Getting a nanobody to hold Probable GTP-binding protein EngB is awkward because the chosen site is chemically mixed. A greasy, aromatic patch sits next to a strand edge with exposed backbone, and both are ringed by acidic and basic side chains. The binder has to bury the grease without stranding any charge. All the structures here are models, and every effect on binding below comes from a computed interface score, not from an experiment.

Target (EngB): MTATKATSDQPLFGRPWIFIRGVPSMKFLPPEGPLEIAFAGRSNVGKSSLINALVGQKGLARTSNTPGRTQELNYFVPEGYSGEGDDLPPMALVDMPGYGYAKAPKDHVDAWTKLVFDYLRGRATLKRVYLLIDSRHGIKANDEDVLTLLDKAAMSYQIVLTKTDKIKEAGVPRLIEETLEKIRKRPAAYPFVLSTSSEKDKGLKELRAAICETVGHFG
Starting nanobody: QVQLVESGGGSVQAGGSLRLSCAASGRTSGIYVVAWFRQAPGKERENVAVISWSSGSTYYAESVKGRFTISRDNAKNTVYLQMNSLKPEDTAVYYCAALVLSTDGGGGLTTSTYWGQGTQVTVSS

Backbone model:
């Protein structure tokens, strides 16, 4: 039955997830254990909504309503694991601080850059960054700066086009082609893009599958 | 839905050539990009070559530039990977994958990725 959007095909995302830690600098990182993936994107790209839809929970990922706040990595794991010995969660999800605030003070931009680059270079268990791009704008200059950081860190990333319901269907092929062209020569870019609309619950099955493939199995 | 079937793998001596095929069937009208990936034992899967269905643009990993050529045959819905000057380091399972645009009845196009089952390439010294 093709109309059923069953999250049971990825059981990892069908169970409760919890917030475990905000990480303002590398010294506060949880011990390396499970493989992890991270989400990045401009402020207001819909990152929190996508994360919440991905795990099937309302209100789990919350961004500050005050742009320019203290920059933190927010760690989430599936519930039900002690985090010790052989009882590690199967993966972690990291919500990176948003970027590209219109009036962000220079010191906030510098703090973002330092935290993120240190994380990308230094976290051995991080497997891929999913970089969210608002379909209405495509990749912008601030995004290109972040792609360059990812490439310099040799950190694999995959583009996720968000809010595809907000553009005309006839424009989607062009957006995808333009996006692929911008990443084609980038050494850390995964060659395929994902497209999503969390408001219309589209593309989440594909995103969950991509994440599970990236972190693999612990069996 | 799209099905991809690779063929043309096998064993060859270093310096030799092989041509891999990726035959697409099903709802192929939505194919936008086809890529070849490879995975050697104990390594992560890596992209080898990409071809854009709409523009015909190609991309090659640095390790295969000048030796591998990706191409397509529109009449057969088939993508090829011509592999020349093969090296033992090219030994891997080769997969084709396609990025497909589709709708699922709720409005707006989405992307899906389809993978073939893989074909073994072995290059002996």
């Amino acid at each position: 039955m093709t109309a059923t959007k069953a999250t049971s095909d990825q059981p990892l995302f069908g169970r409760p997830w919890i917030f475990i830690r905000g990480v303002p600098s590398m010294k506060f990182l949880p011990p390396e254990g499970p493989l992890e993936i991270a989400f990045a994107g401009r402020s207001n790209v819909g990152k929190s909504s996508l994360i919440n839809a991905l795990v099937g929970q309302k209100g789990l990922a919350r961004t500050s309503n005050t742009p320019g706040r203290t920059q933190e990595l927010n760690y989430f794991v599936p519930e039900g694991y002690s985090g010790e010995g052989d009882d590690l969660p199967p993966m972690a999800l990291v919500d990176m601080p948003g970027y590209g605030y219109a009036k962000a003070p220079k010191d906030h931009v510098d703090a973002w850059t330092k935290l993120v680059f240190d994380y990308l270079r230094g976290r051995a268990t991080l497997k891929r960054v999913y970089l969210l791009i608002d379909s209405r704008h495509g990749i912008k200059a601030n995004d290109e700066d972040v792609l360059t950081l990812l490439d310099k860190a040799a950190m694999s990333y995959q583009i996720v086009l968000t809010k595809t319901d907000k553009i005309k269907e006839a424009g989607v092929p062009r957006l995808i082609e333009e996006t692929l062209e911008k990443i084609r020569k980038r050494p850390a870019a995964y060659p395929f893009v994902l497209s999503t609309s969390s408001e219309k619950d589209k593309g989440l099955k594909e995103l969950r599958a991509a994440i599970c493939e990236t972190v693999g199995h612990f069996g | 839905q799209v099905q991809l079937v690779e063929s043309g793998g096998g064993s060859v001596q270093a310096g030799g050539s092989l041509r891999l095929s990726c035959a697409a069937s099903g709802r192929t009208s939505g194919i936008y990009v086809v890529a070849w990936f490879r995975q050697a034992p104990g390594k992560e899967r890596e992209n080898v070559a990409v071809i854009s269905w709409s523009s015909g643009s190609t991309y090659y990993a640095e390790s295969v530039k000048g030796r591998f050529t990706i191409s397509r045959d529109n009449a057969k819905n088939t993508v090829y990977l011509q592999m020349n000057s093969l090296k033992p380091e090219d030994t891997a399972v080769y997969y084709c994958a396609a990025l497909v645009l589709s709708t699922d009845g709720g409005g707006g196009l989405t992307t899906s990725t389809y993978w073939g089952q893989g074909t073994q390439v072995t290059v002996s010294s």

Numbering is sequential along each chain, not an antibody scheme. On the target, the greasy patch is Tyr190, Pro191 and Phe192, and the strand edge runs through Val193, Leu194 and Ser195. Glu169, Glu177, Glu181, Arg184, Lys202 and Glu206 supply charge around them. In the starting model, the binder's Phe37, Asn47 and Val50 covered the patch, CDR3 ran along the strand edge, and Tyr32 and Tyr59 reached the helices. Each trial changed the working design, and its mutations were kept only if the result was predicted to bind better.

The first trial was G108K. Gly108, in CDR3, made a backbone hydrogen bond to the target's Glu169. With G108K applied, binding to the target was presumably much reduced, and the working design stayed as it was. The model no longer settled on a reliable arrangement, so there were no new contacts to read. Lysine might seem a good match for Glu169, but the target's Lys202 is also close by, and repulsion between the two is a possible reason.

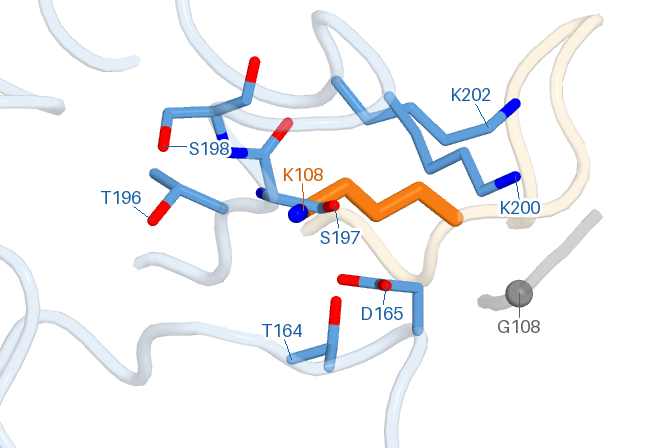
Close-up of G108K laid onto the earlier design's pose, with the new side chain orange, any old side chain gray, and target residues including Asp165, Lys200 and Lys202 blue. Throughout, dashed lines are the polar contacts of just the one model drawn; the text counts only contacts that most of the models share.

The next trial combined Y32S, G106Y and G108N. Tyr32 in CDR1 packed on the target's Pro173, Ile176 and Glu177, and its side chain hydrogen-bonded to the backbone of Pro173. Gly106 only grazed Lys202, and Gly108 still had its backbone bond to Glu169. Carrying all three, the binder was predicted to be badly impaired relative to the working design, which was kept. No trustworthy interface came out of the modelling. Serine is much smaller than tyrosine, so lost packing may have contributed, but the three effects can't be separated.

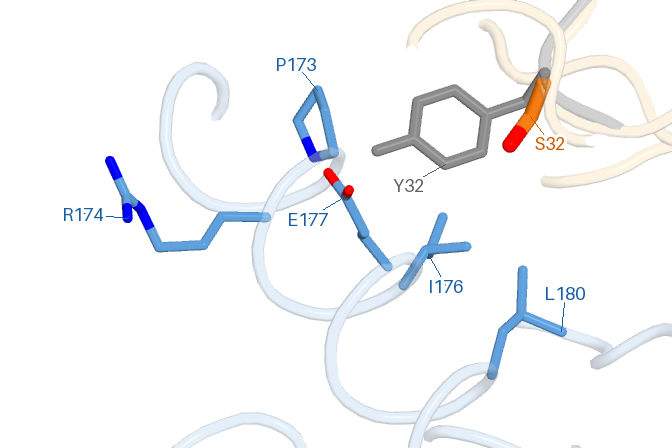
Close-up of Y32S laid onto the earlier design's pose, beside the target's Pro173, Ile176 and Glu177.

Then came L99Y with L101F, both in CDR3. Leu99 packed on the target's Phe192, and Leu101 on Pro173 and Ile176. Predicted affinity was greatly diminished versus the working design, so neither mutation was carried forward. The modelled placement was too uncertain to give contacts. Both new side chains are larger and aromatic, and the space there may not admit them.

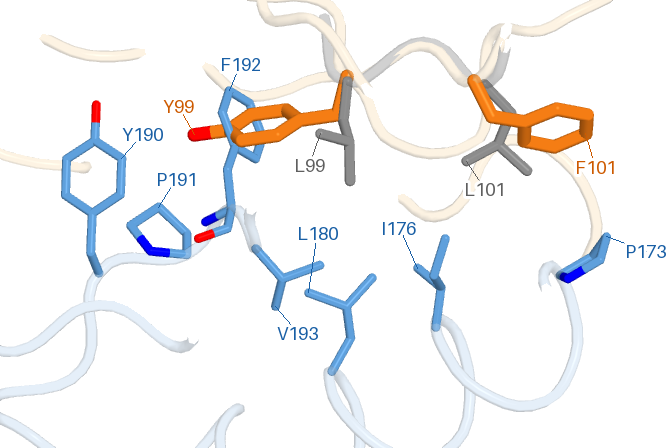
Close-up of L99Y and L101F laid onto the earlier design's pose, near the target's Pro173, Ile176 and Phe192.

The following trial joined S55Y and T58W in CDR2 to G108N in CDR3. Ser55 lightly touched the target's Glu177, Thr58 did the same with Arg184, and Gly108 bonded to Glu169 as before. Set against the working design, this variant's predicted binding was far inferior, and it was dropped. Again the model gave no dependable pose. Two bulky aromatics in place of small side chains could have crowded the helix, though G108N may share the blame.

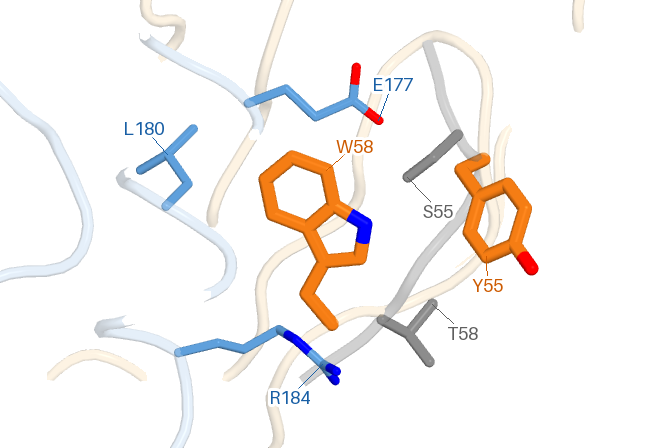
Close-up of S55Y and T58W laid onto the earlier design's pose, beside the target's Glu177, Leu180 and Arg184.

Next were Y32H and S102I. Tyr32 had the Pro173, Ile176 and Glu177 contacts described above, while Ser102 in CDR3 had no steady partner. With both applied, binding to the target was presumably enhanced, and they became part of the working design. His32 still packed on the target's Pro173 and now hydrogen-bonded to Glu177, as did the binder's Ser52. Ile102 only brushed Glu206. A smaller, polar ring may suit the acidic Glu177 better, but S102I was never tested separately.

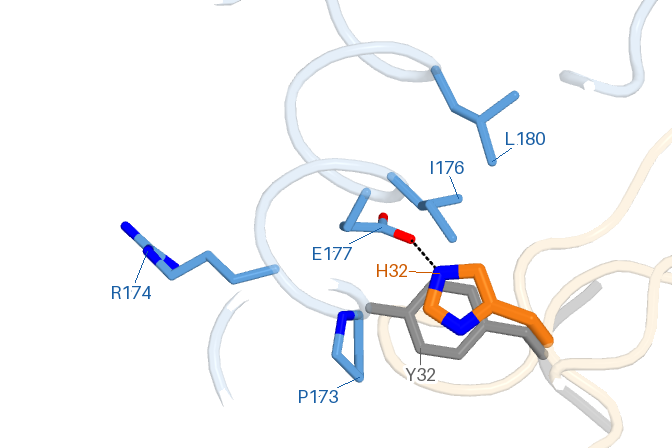
Close-up of Y32H with the target's Pro173, Ile176 and Glu177.

A35V and G108W followed. Ala35 in CDR1 packed on the target's Phe192, and Gly108 now made only slight contact with Glu169. Carrying this pair, the binder was predicted to be impaired relative to the working design, which was left unchanged. Val35 reached both Pro191 and Phe192, and Trp108 packed on Asp165. A large, mostly nonpolar side chain against an acidic one is a plausible weakness, but the trial doesn't show which mutation did the harm.

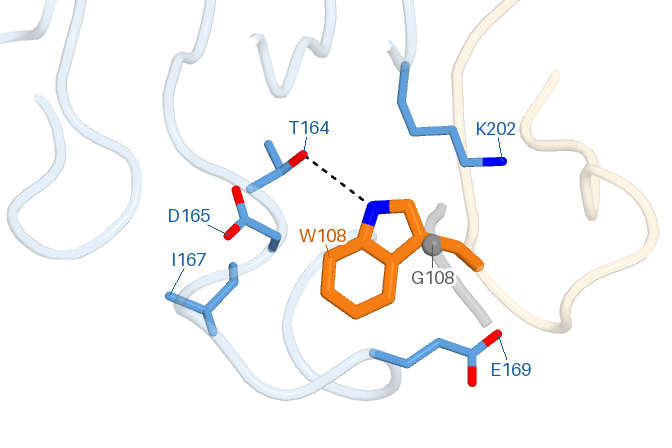
Close-up of G108W with target residues including Asp165, Glu169 and Lys202.

The next trial put together A35T, S57R and Y59R. Ala35 sat on the target's Phe192, while Ser57 and Tyr59 in CDR2 both packed on Arg184. Predicted affinity was much diminished versus the working design, and all three were discarded. The interface could not be modelled with any certainty. Two added arginines facing the target's Arg184 would be expected to repel it, although A35T is an untested contributor.

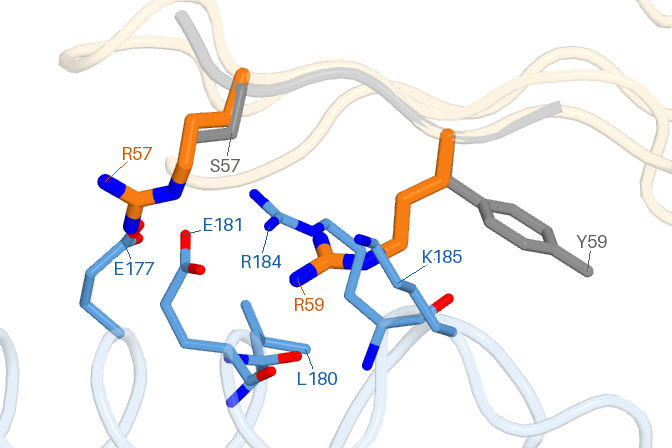
Close-up of S57R and Y59R laid onto the earlier design's pose, near the target's Glu181, Arg184 and Lys185.

T113I was tried alone. Thr113 in CDR3 packed on the target's Phe192. Compared with the working design, the variant's predicted binding was superior, and T113I was carried forward. Ile113 covered Leu194 as well as Phe192. Elsewhere, Thr58 and Leu109 gained backbone hydrogen bonds to Arg184 and Ser195, while His32 lost its bond to Glu177 and Thr111 its bond to the backbone of Val193. A more hydrophobic side chain in a greasy spot is the likely reason.

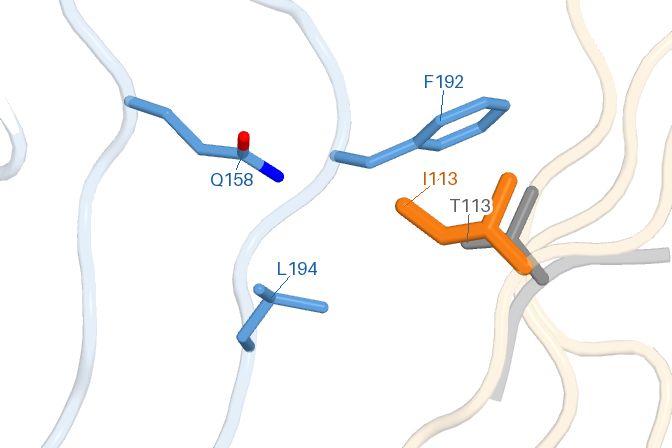
Close-up of T113I with the target's Gln158, Phe192 and Leu194.

Y59D and L99F came next. Tyr59 packed on the target's Arg184, and Leu99 on Phe192 and Val193. With these applied, binding to the target was presumably far weaker, and the working design stood. No believable pose emerged. Aspartate has the opposite charge to Arg184, so charge alone doesn't account for the result; the extra bulk of Phe99 might.

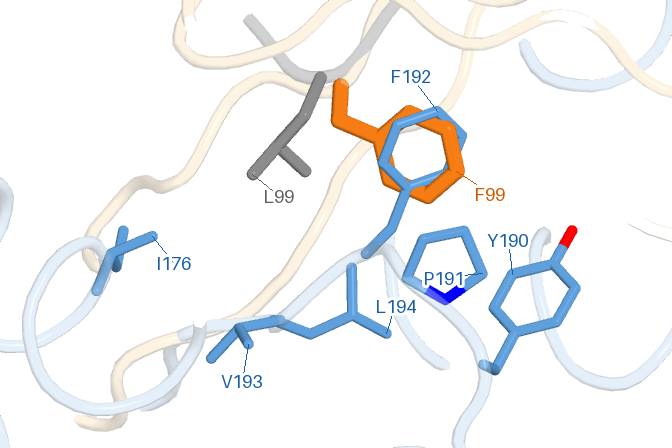
Close-up of L99F laid onto the earlier design's pose, near the target's Phe192, Val193 and Leu194.

The next trial revisited those two positions with Y59S and L99N, and added T110I. Tyr59 and Leu99 had the contacts just given, and Thr110 packed on the target's Lys202 and Gly203. Carrying all three, the binder was predicted to be improved over the working design, and it replaced it. Ser59 and Asn99 kept their packing on Arg184 and Phe192, and their side chains hydrogen-bonded to the backbone of Arg184 and Val193. Ile110 made only loose contacts. His32 regained its bond to Glu177, while Ser52 and Ser55 lost theirs. Small polar groups meeting exposed backbone is a reasonable explanation, though the three weren't separated.

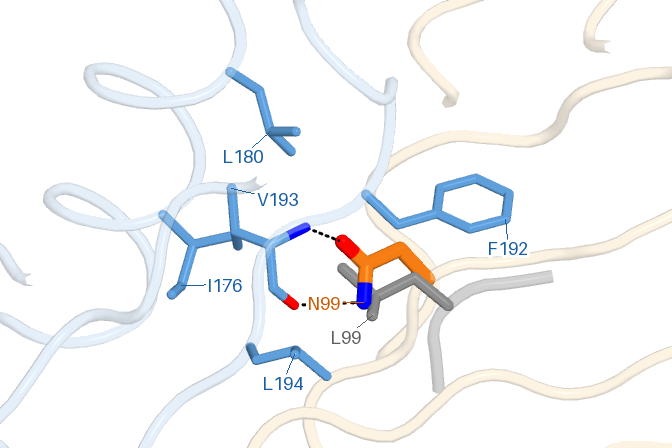
Close-up of L99N with target residues including Phe192, Val193 and Leu194.

S112R was another single mutation. Ser112 in CDR3 lightly touched the target's Glu206. Predicted affinity was about the same as that of the working design, so the mutation wasn't adopted. Arg112 packed on Glu206 and formed a salt bridge with it. A salt bridge can cost about as much in lost water contact as it returns, which may be why nothing was gained.

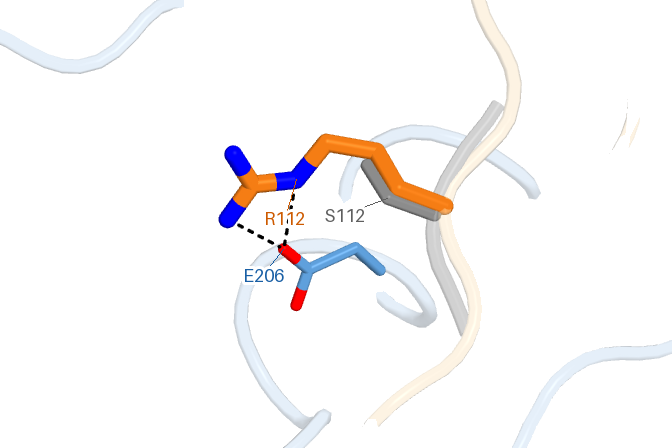
Close-up of S112R with the target's Glu206.

S57N and N99D were then combined. Ser57 packed on the target's Arg184; Asn99 packed on Phe192 and hydrogen-bonded to the backbone of Val193. Against the working design, the variant's predicted binding was far inferior, and it was rejected. Yet Asn57 gained a hydrogen bond to Glu181, and Asp99 kept both of Asn99's contacts. His32 lost its bond to Glu177, although three CDR2 serines gained bonds there. The contacts don't explain so large a drop; a negative charge against greasy Phe192 is one possibility.

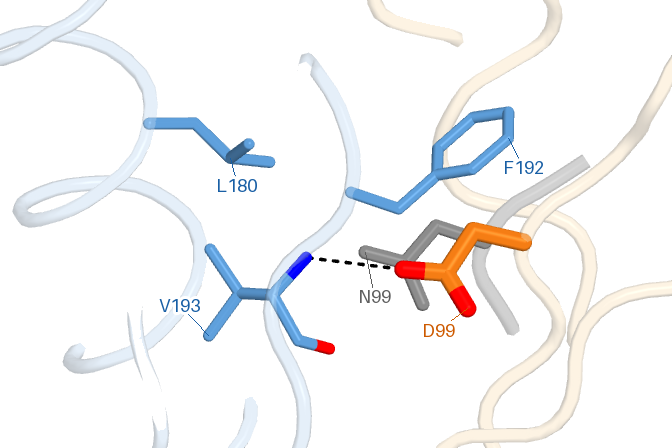
Close-up of N99D with the target's Leu180, Phe192 and Val193.

The next trial carried S52T, S54R and N99F. Ser52 and Ser54 in CDR2 barely met the target's Glu177, and Asn99 was as before. With these in place, binding to the target was presumably much reduced, and the working design was retained. The model was too unsure to show new contacts. Arg54 should have suited Glu177 by charge, so the more likely fault is Phe99, whose side chain cannot replace Asn99's hydrogen bond.

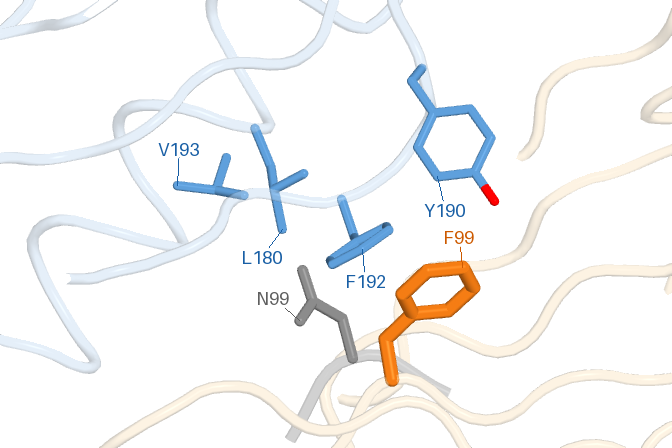
Close-up of N99F with the target's Tyr190, Phe192 and Val193.

G106E and T111R, both in CDR3, followed. Gly106 skimmed the target's Lys202. Thr111 was far busier: it packed on Ile176, its side chain bonded to Ser195 and to the backbone of Val193 and Ser195, and its own backbone bonded to Ser195 too. Carrying the pair, the binder was predicted to be severely impaired relative to the working design, so both were dropped. The pose fell apart in the modelling. Arginine is much larger than threonine and probably can't fit within that network.

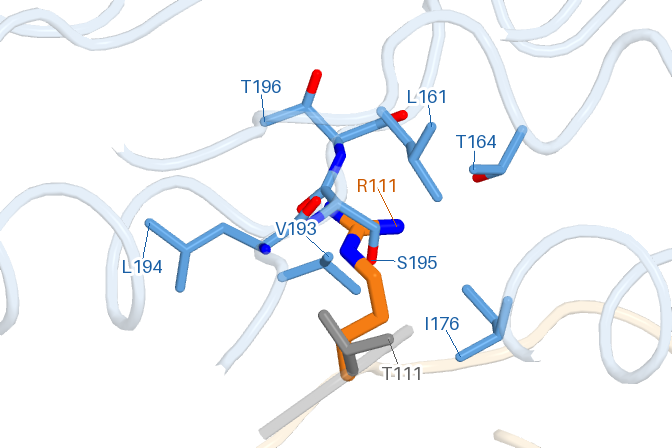
Close-up of T111R laid onto the earlier design's pose, among target residues including Ile176, Val193 and Ser195.

Then H32V, S52E and S112R were tried together. His32 packed on the target's Pro173, Ile176 and Glu177 and hydrogen-bonded to Glu177, while Ser52 and Ser112 made faint contact with Glu177 and Glu206. Predicted affinity was roughly retained from the working design, which was not replaced. Val32 packed on Ile176 and Leu180. Glu52 packed on Leu180 but lay near the like-charged Glu181, and Arg112 paired with Glu206 but sat near Lys205. Gains and losses may simply have cancelled.

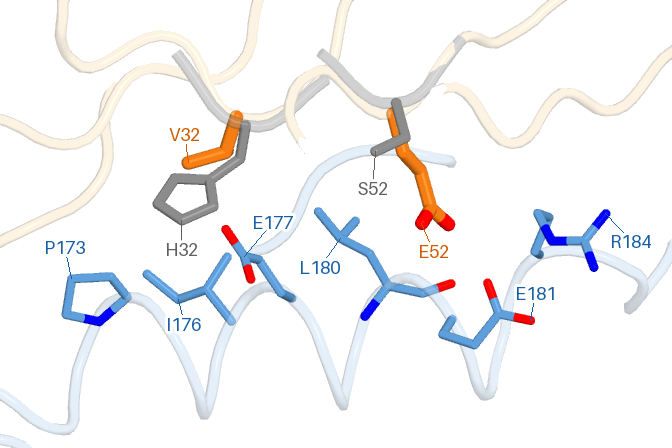
Close-up of H32V and S52E with target residues including Ile176, Leu180 and Glu181.

T58P and G108E came next. Thr58 and Gly108 only just met the target's Arg184 and Lys202. Next to the working design, the variant's predicted binding was nearly indistinguishable, and neither mutation was kept. Pro58 made a backbone hydrogen bond to Arg184, and Glu108 packed on Lys202. Opposite charges make Glu108 a tolerable neighbor there, but evidently brought no clear gain.

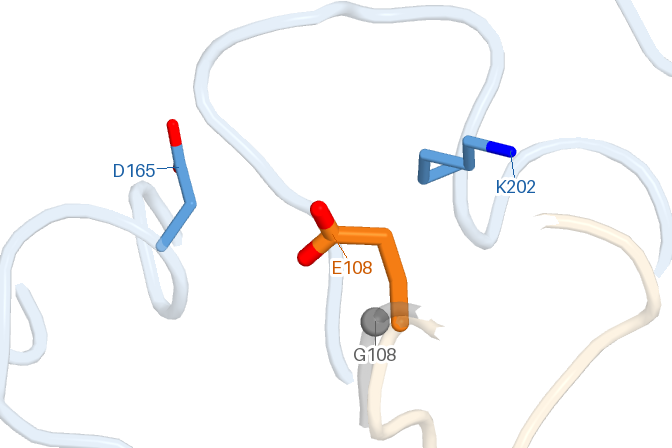
Close-up of G108E with the target's Asp165 and Lys202.

The last trial was A35L with I51L. Ala35 packed on the target's Phe192, and Ile51 in CDR2 had no steady contact. With both applied, binding to the target was presumably greatly reduced, and they were set aside. No convincing pose was found. Leucine is bulkier than alanine, so crowding at position 35 is a fair guess, while I51L hardly changes size.

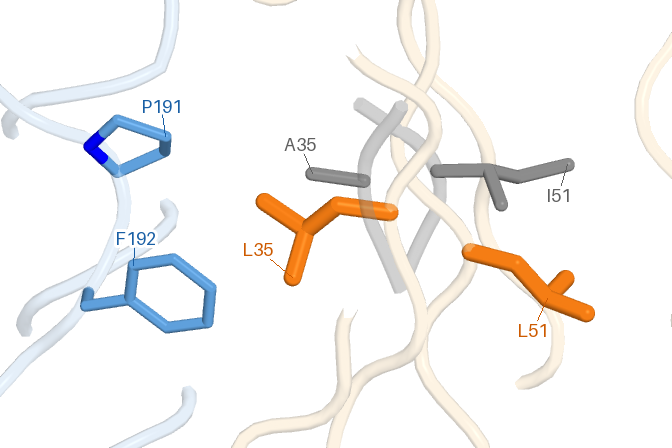
Close-up of A35L and I51L with the target's Pro191 and Phe192.

The best design was therefore the one carrying Y32H, Y59S, L99N, S102I, T110I and T113I, predicted to bind far better than the start.

Best design: QVQLVESGGGSVQAGGSLRLSCAASGRTSGIHVVAWFRQAPGKERENVAVISWSSGSTSYAESVKGRFTISRDNAKNTVYLQMNSLKPEDTAVYYCAANVLITDGGGGLITSIYWGQGTQVTVSS

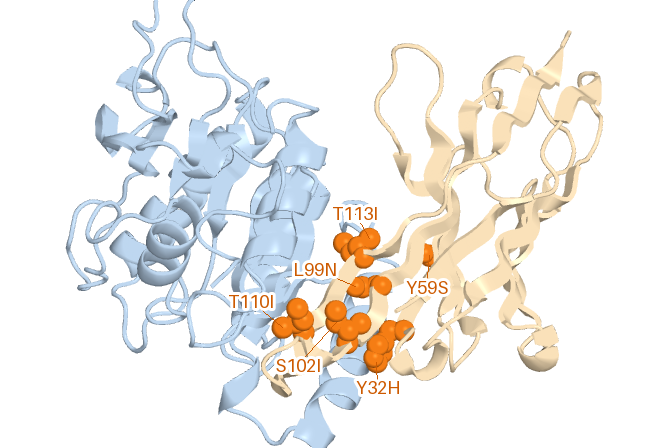
The whole complex, with the target pale blue, the binder pale orange, and the side chains that differ from the start shown as orange spheres.

So what does this target want? The predictions favor a compact greasy core against its Tyr190, Pro191 and Phe192, supplied by the binder's Phe37, Val50, Ala35 and Ile113, with Asn47 packing alongside. T113I has the clearest support, since it was tested alone. Position 35 is best left small: valine, threonine and leucine all appeared in losing sets, though never alone.

Along the strand edge, they favor small polar side chains that can bond to backbone. Thr111 is the anchor, and Asn99 did well where tyrosine, phenylalanine and aspartate sat in losing combinations. Facing the helices, His32 suits Glu177, though valine was tolerated in a mixed set, and a small Ser59 suits Arg184. Avoid adding arginines opposite Arg184. Near Lys202, Asp104 makes a modelled salt bridge, and position 108 should not become lysine; glutamate there was merely tolerated. Finally, an extra salt bridge at the rim, as with S112R, isn't expected to help by itself.